# Side-chain chemistry at a minibinder interface with a bacterial lyase

The site on this bacterial lyase poses a mixed chemical problem. Its strands offer backbone groups that need hydrogen-bond partners, while leucines and tryptophans lie among arginines and acidic residues. A binder must cover the nonpolar surface while accommodating the charges around it.

Target: MIEPLTPGQGARRVWADSQGAVWVSEWNSGHVSRYQPDTGTWTSWELPGDDPSTYAVYVDDTDTVWLSDFTANALVRFDPTTETFAEFRLPHQPGDVRQILGRSREVWGAESSADHLVLIRPTG

Starting binder: GKIIIKIDGIEIIEEEVTEELLKELSDEDYKKYLEFKEWLEKLASSDISFEELRQIINDYFNSLPDSSSNKLINLQFQLAMKVLEEYEQ

All structures and outcomes here are model predictions rather than experimental findings. In the 89-residue starting binder, strand 2 pairs with the target strand bearing L117, L119 and R121, while helices 3 and 4 cover the surface around target W15, L101 and W108. Each mutant is made from the baseline, the best binder so far, and its mutations are carried forward only if it improves on that baseline.

## E11→D + F77→M

Once E11→D + F77→M is introduced, predicted binding is neither tighter nor weaker. On strand 2, D11 keeps the backbone pairing with target R121 but exchanges the salt bridge for a hydrogen bond to target T123. On helix 4, M77 covers the same target patch as phenylalanine and adds I100, suggesting that a flexible nonpolar chain can replace the ring.

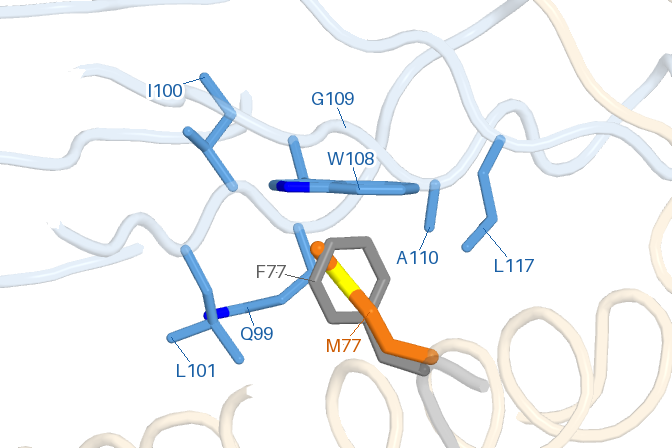
F77→M beside target Q99, I100, L101 and W108, with the old side chain gray, the new one orange and target residues blue. Only one of the repeated predictions is pictured each time, with dashes for its possible hydrogen bonds; the text counts only contacts that most of the models share.

## A44→S

Against the baseline, A44→S is expected to tie on binding. Neither side chain at this helix 2 position makes lasting contact with the target.

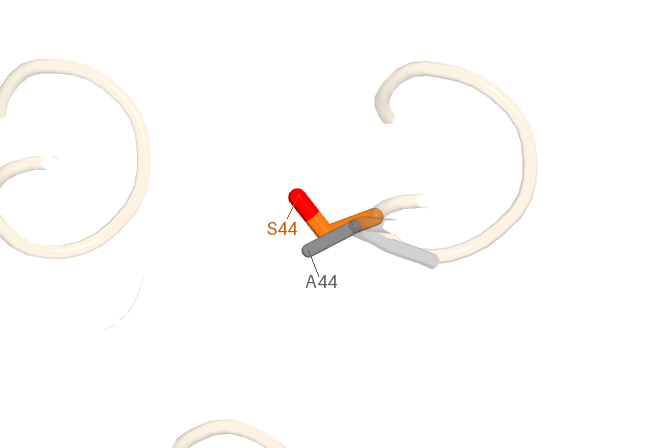
A44→S, with no target residue near enough to draw.

## R54→Q

Here R54→Q is examined, and modelled binding is essentially unaffected. This helix 3 residue loses its salt bridge to target D61 and hydrogen bond to Y58, but retains target W15 and G102 and gains L101. Binder E51 also ceases to crowd target D61, which may offset the losses.

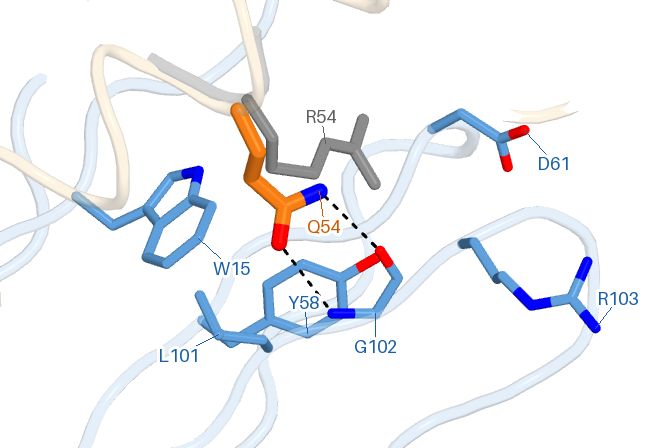
R54→Q among target W15, Y58, D61, L101 and G102.

## N74→S

The N74→S mutant's affinity is estimated to be close to the baseline's. On helix 4, asparagine hydrogen-bonds to the backbone of target E111 and H116, whereas serine only grazes the surface. Those bonds apparently contribute little net stability.

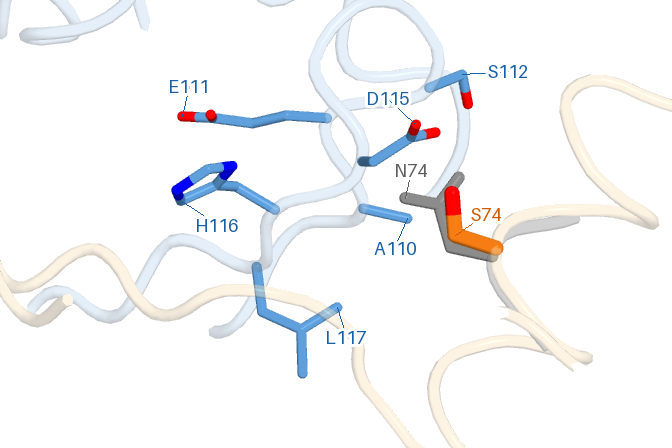
N74→S near target A110, E111, S112 and H116.

## I12→T + E51→F

With I12→T + E51→F, the design is predicted to become a weaker binder. The smaller, more polar T12 on strand 2 leaves target F88 and I120 for P91. On helix 3, F51 removes a like-charge pairing with target D61 but scarcely reaches it, and the binder shifts. Lost nonpolar packing is a plausible cause, although neither mutation is isolated.

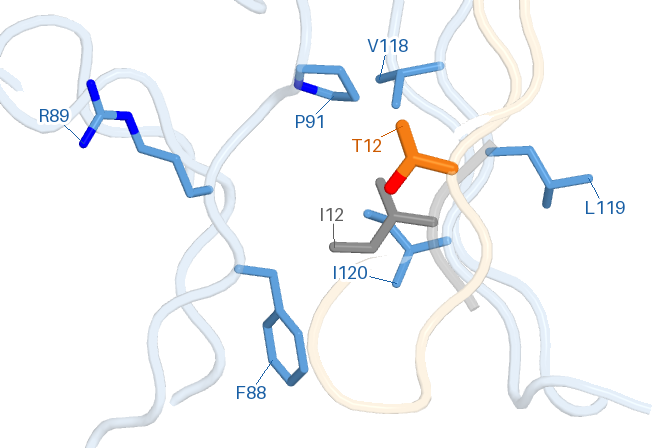
I12→T beside target F88, P91 and I120.

## I57→V

Against the baseline, I57→V loses heavily on predicted binding. I57, on helix 3, only brushes target L101, yet the valine mutant cannot be placed reliably on the target. So marginal a contact does not explain the loss.

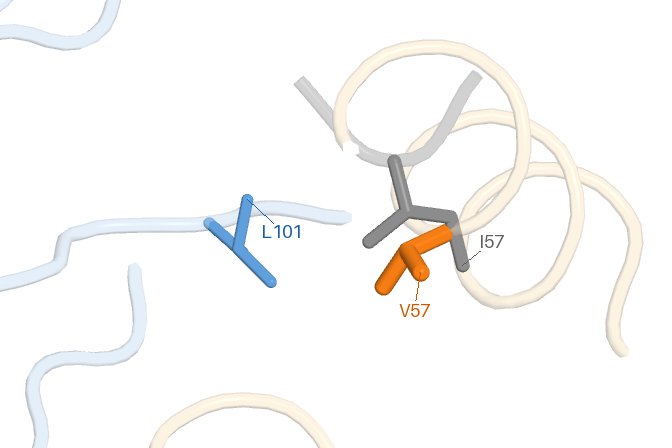
I57→V near target L101.

## I57→M

Next comes I57→M, which diminishes computed binding. Methionine holds no lasting target contact, while binder F50 loses target R103 and binder R54 loses its salt bridge to target D61. Since shorter and longer replacements both suffer, isoleucine's shape may help position helix 3.

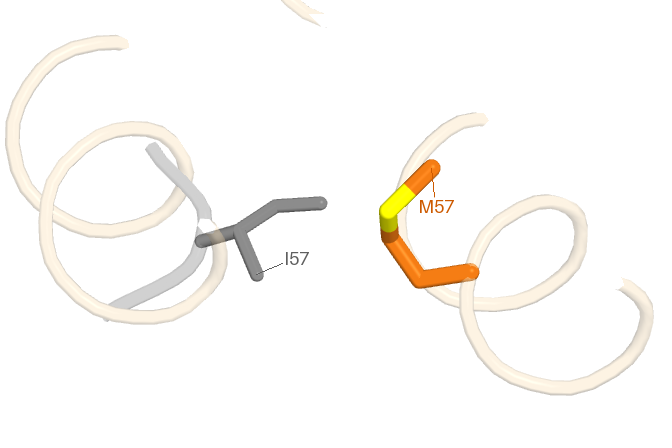
I57→M, with the old binder laid onto the new pose and no target residue close enough to draw.

## F61→D + M81→E

Estimated affinity for F61→D + M81→E is lower than the baseline's. Position 61 on helix 3 gives up packing against target Q99. As the binder moves, position 81 on helix 4 leaves the target patch around L101 and W108 for Q99, A110 and S112. Carboxylates are costly to bury, which could count against either mutation.

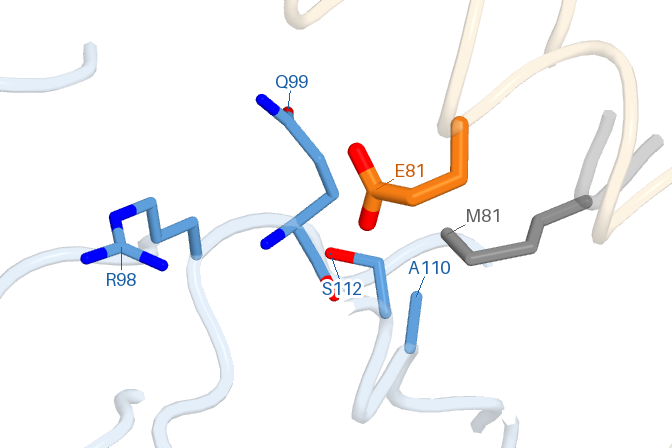
M81→E near target Q99, A110 and S112, with the old binder laid onto the new pose.

## I5→L

Once I5→L is introduced, the binder is predicted to hold about as tightly as before. This strand 1 residue loses its packing against target P91, a contact that appears dispensable or is offset as binder E15 meets target W108.

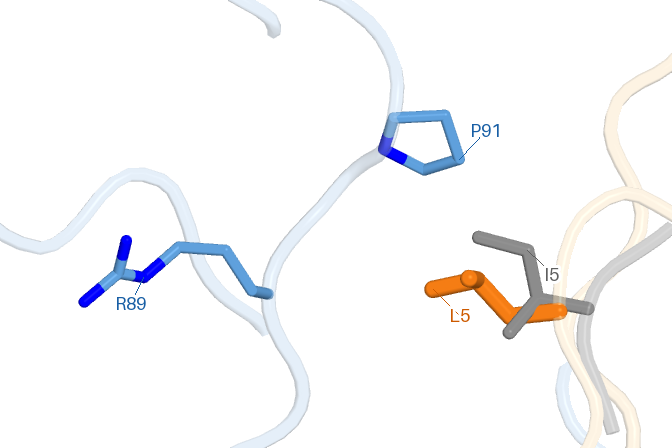
I5→L near target R89 and P91.

## E11→K

Against the baseline, E11→K is expected to lose on binding by a wide margin. E11 makes both backbone and salt-bridge contacts with target R121, whereas the lysine mutant has no trustworthy bound arrangement. Because aspartate is tolerated without the bridge, repulsion between positive charges is a likelier explanation than loss of the bridge alone.

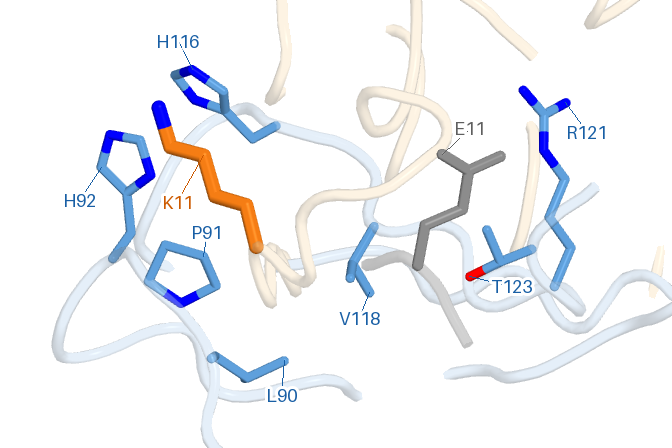
E11→K with target R121 and T123, the mutant laid onto the earlier design's pose.

## I10→F + Q55→R

Here I10→F + Q55→R is examined, and predicted binding is diminished. On strand 2, F10 keeps target F88 and extends to I120, R121 and P122, but loses the backbone hydrogen bond to target T123. On helix 3, R55 gives up glutamine's packing on target W15. The binder shifts, and either the added bulk or the new charge could be responsible.

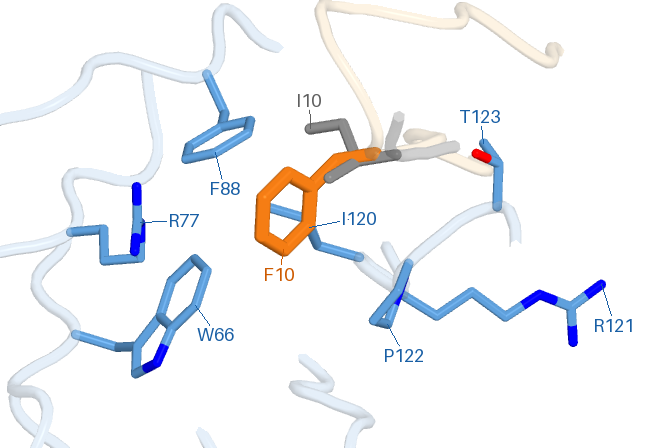
I10→F among target F88, I120, R121 and P122.

## I10→V + N74→L

The affinity of I10→V + N74→L is estimated to exceed the baseline's, and both mutations are carried forward. V10 retains target F88 and adds I120. L74 replaces asparagine's hydrogen bonds with packing against target W108 and L117, natural partners for an aliphatic chain. The binder settles differently, bringing its F50 and R54 near target R13 and its E51 against target V14. This mutant alone cannot apportion the credit.

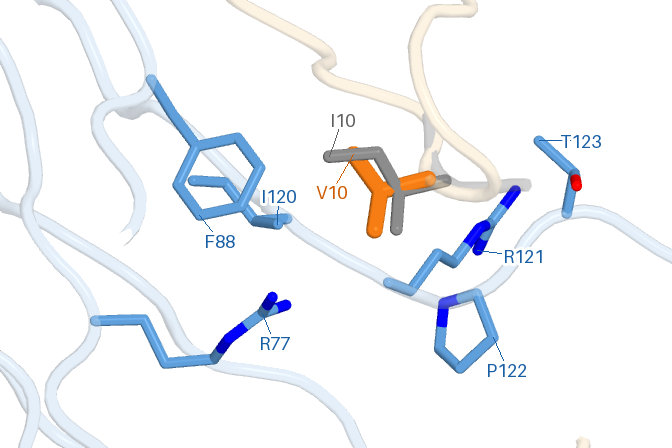
I10→V beside target F88, I120 and T123.

## E15→D + L74→D

Once E15→D + L74→D enters the new baseline, modelled binding becomes weaker. D15 preserves strand 2's backbone pairing with target L117. D74 leaves target W108 and L117 for A110 and a hydrogen bond to S112, and the pose changes. The contacts implicate position 74, without excluding an effect at 15.

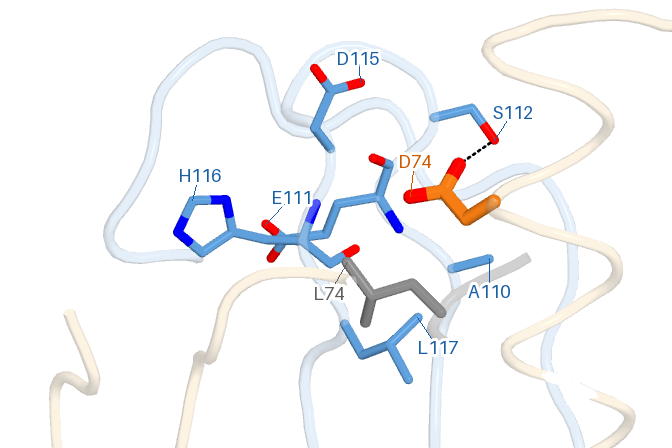
L74→D near target A110, S112 and L117, with the old binder laid onto the new pose.

## L74→N

Against the baseline, L74→N loses greatly on computed binding. The restored asparagine abandons target W108 and L117 and only skims S112, while the binder moves again. Since binder V10 remains, this reversion isolates leucine's contribution and suggests that its nonpolar packing sustains the improved arrangement.

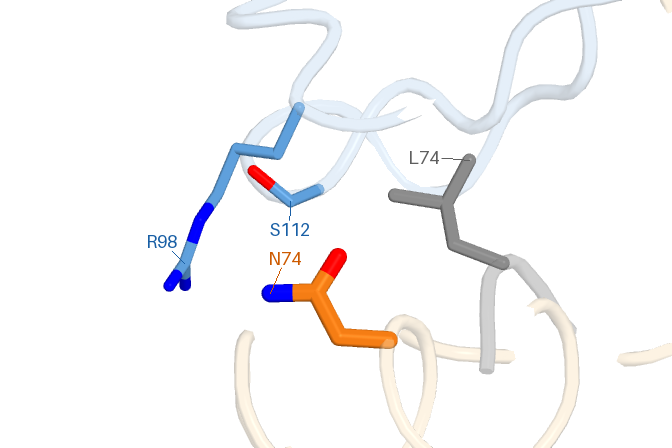
L74→N near target R98 and S112, with the old binder laid onto the new pose.

## N62→F

The next mutation, N62→F, enhances predicted binding and joins the baseline. In the current pose, N62 on helix 3 hydrogen-bonds to the backbone of target G102 and rests against R103. Phenylalanine forfeits that bond but spreads across target D61, G102, R103 and S104, while binder F61 also reaches target R103. Broader packing probably outweighs the lost bond, as aromatic rings can lie favorably against arginine and backbone.

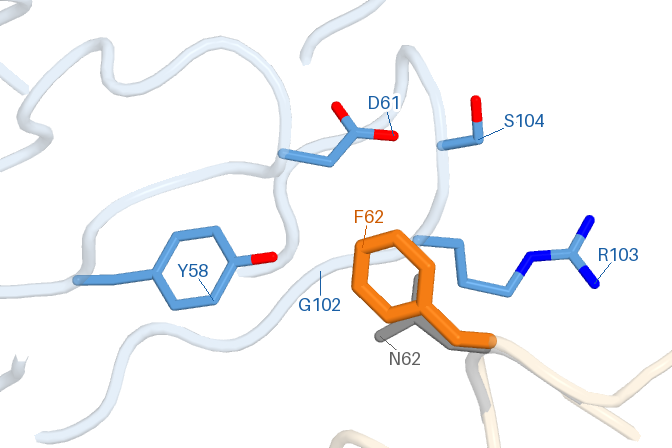
N62→F against target D61, G102, R103 and S104.

## R54→Q in the V10, F62, L74 background

The R54→Q mutant's affinity is now estimated to be higher than the baseline's, and the mutation is retained. Since the shift in pose, binder R54 lies near target R13 instead of pairing with target D61. Glutamine loses a hydrogen bond to the backbone of target V57, but keeps those to target V14 and Q99 and the packing on W15. Binder L84 also gains target L101. Relief of charge repulsion plausibly explains why a previously neutral mutation helps here.

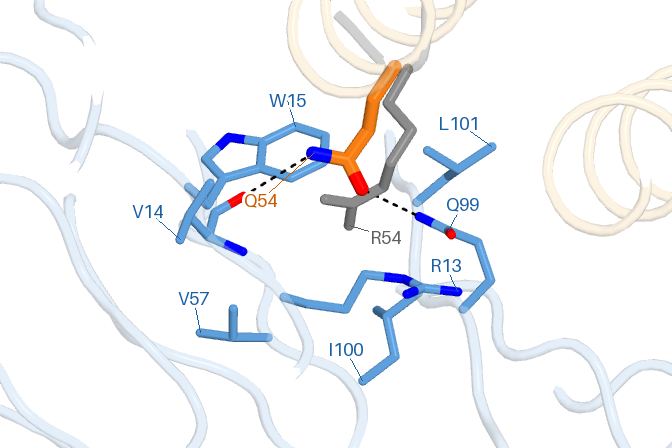
R54→Q among target R13, V14, W15 and Q99.

## The design carrying I10→V + R54→Q + N62→F + N74→L

The best design overall combines these mutations and is predicted to bind far better than the start, with a confidently modelled interface.

Final binder: GKIIIKIDGVEIIEEEVTEELLKELSDEDYKKYLEFKEWLEKLASSDISFEELQQIINDYFFSLPDSSSNKLILLQFQLAMKVLEEYEQ

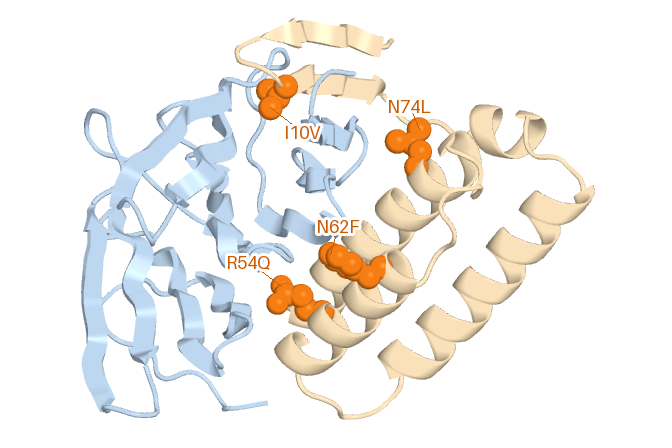
The final complex, with the target pale blue, the binder pale orange and side chains that differ from the start as orange spheres.

The predictions favor a binder strand whose positions 11, 13 and 15 pair with the target backbone, with aliphatic residues at 10 and 12 against target F88 and I120. On the helices, they favor leucine at 74 against target W108 and L117, an aromatic ring at 62 beside target R103, and a neutral hydrogen-bonding residue at 54 when target R13 is close. Nonpolar binder residues 77, 81 and 84 cover target L101, and isoleucine is preferred at binder position 57 despite little direct contact.

They disfavor lysine at binder position 11, valine or methionine at 57, and polar replacements for leucine at 74. Evidence from paired mutations, necessarily less certain, also cautions against threonine at 12 with phenylalanine at 51, acids at 61 and 81, and phenylalanine at 10 with arginine at 55.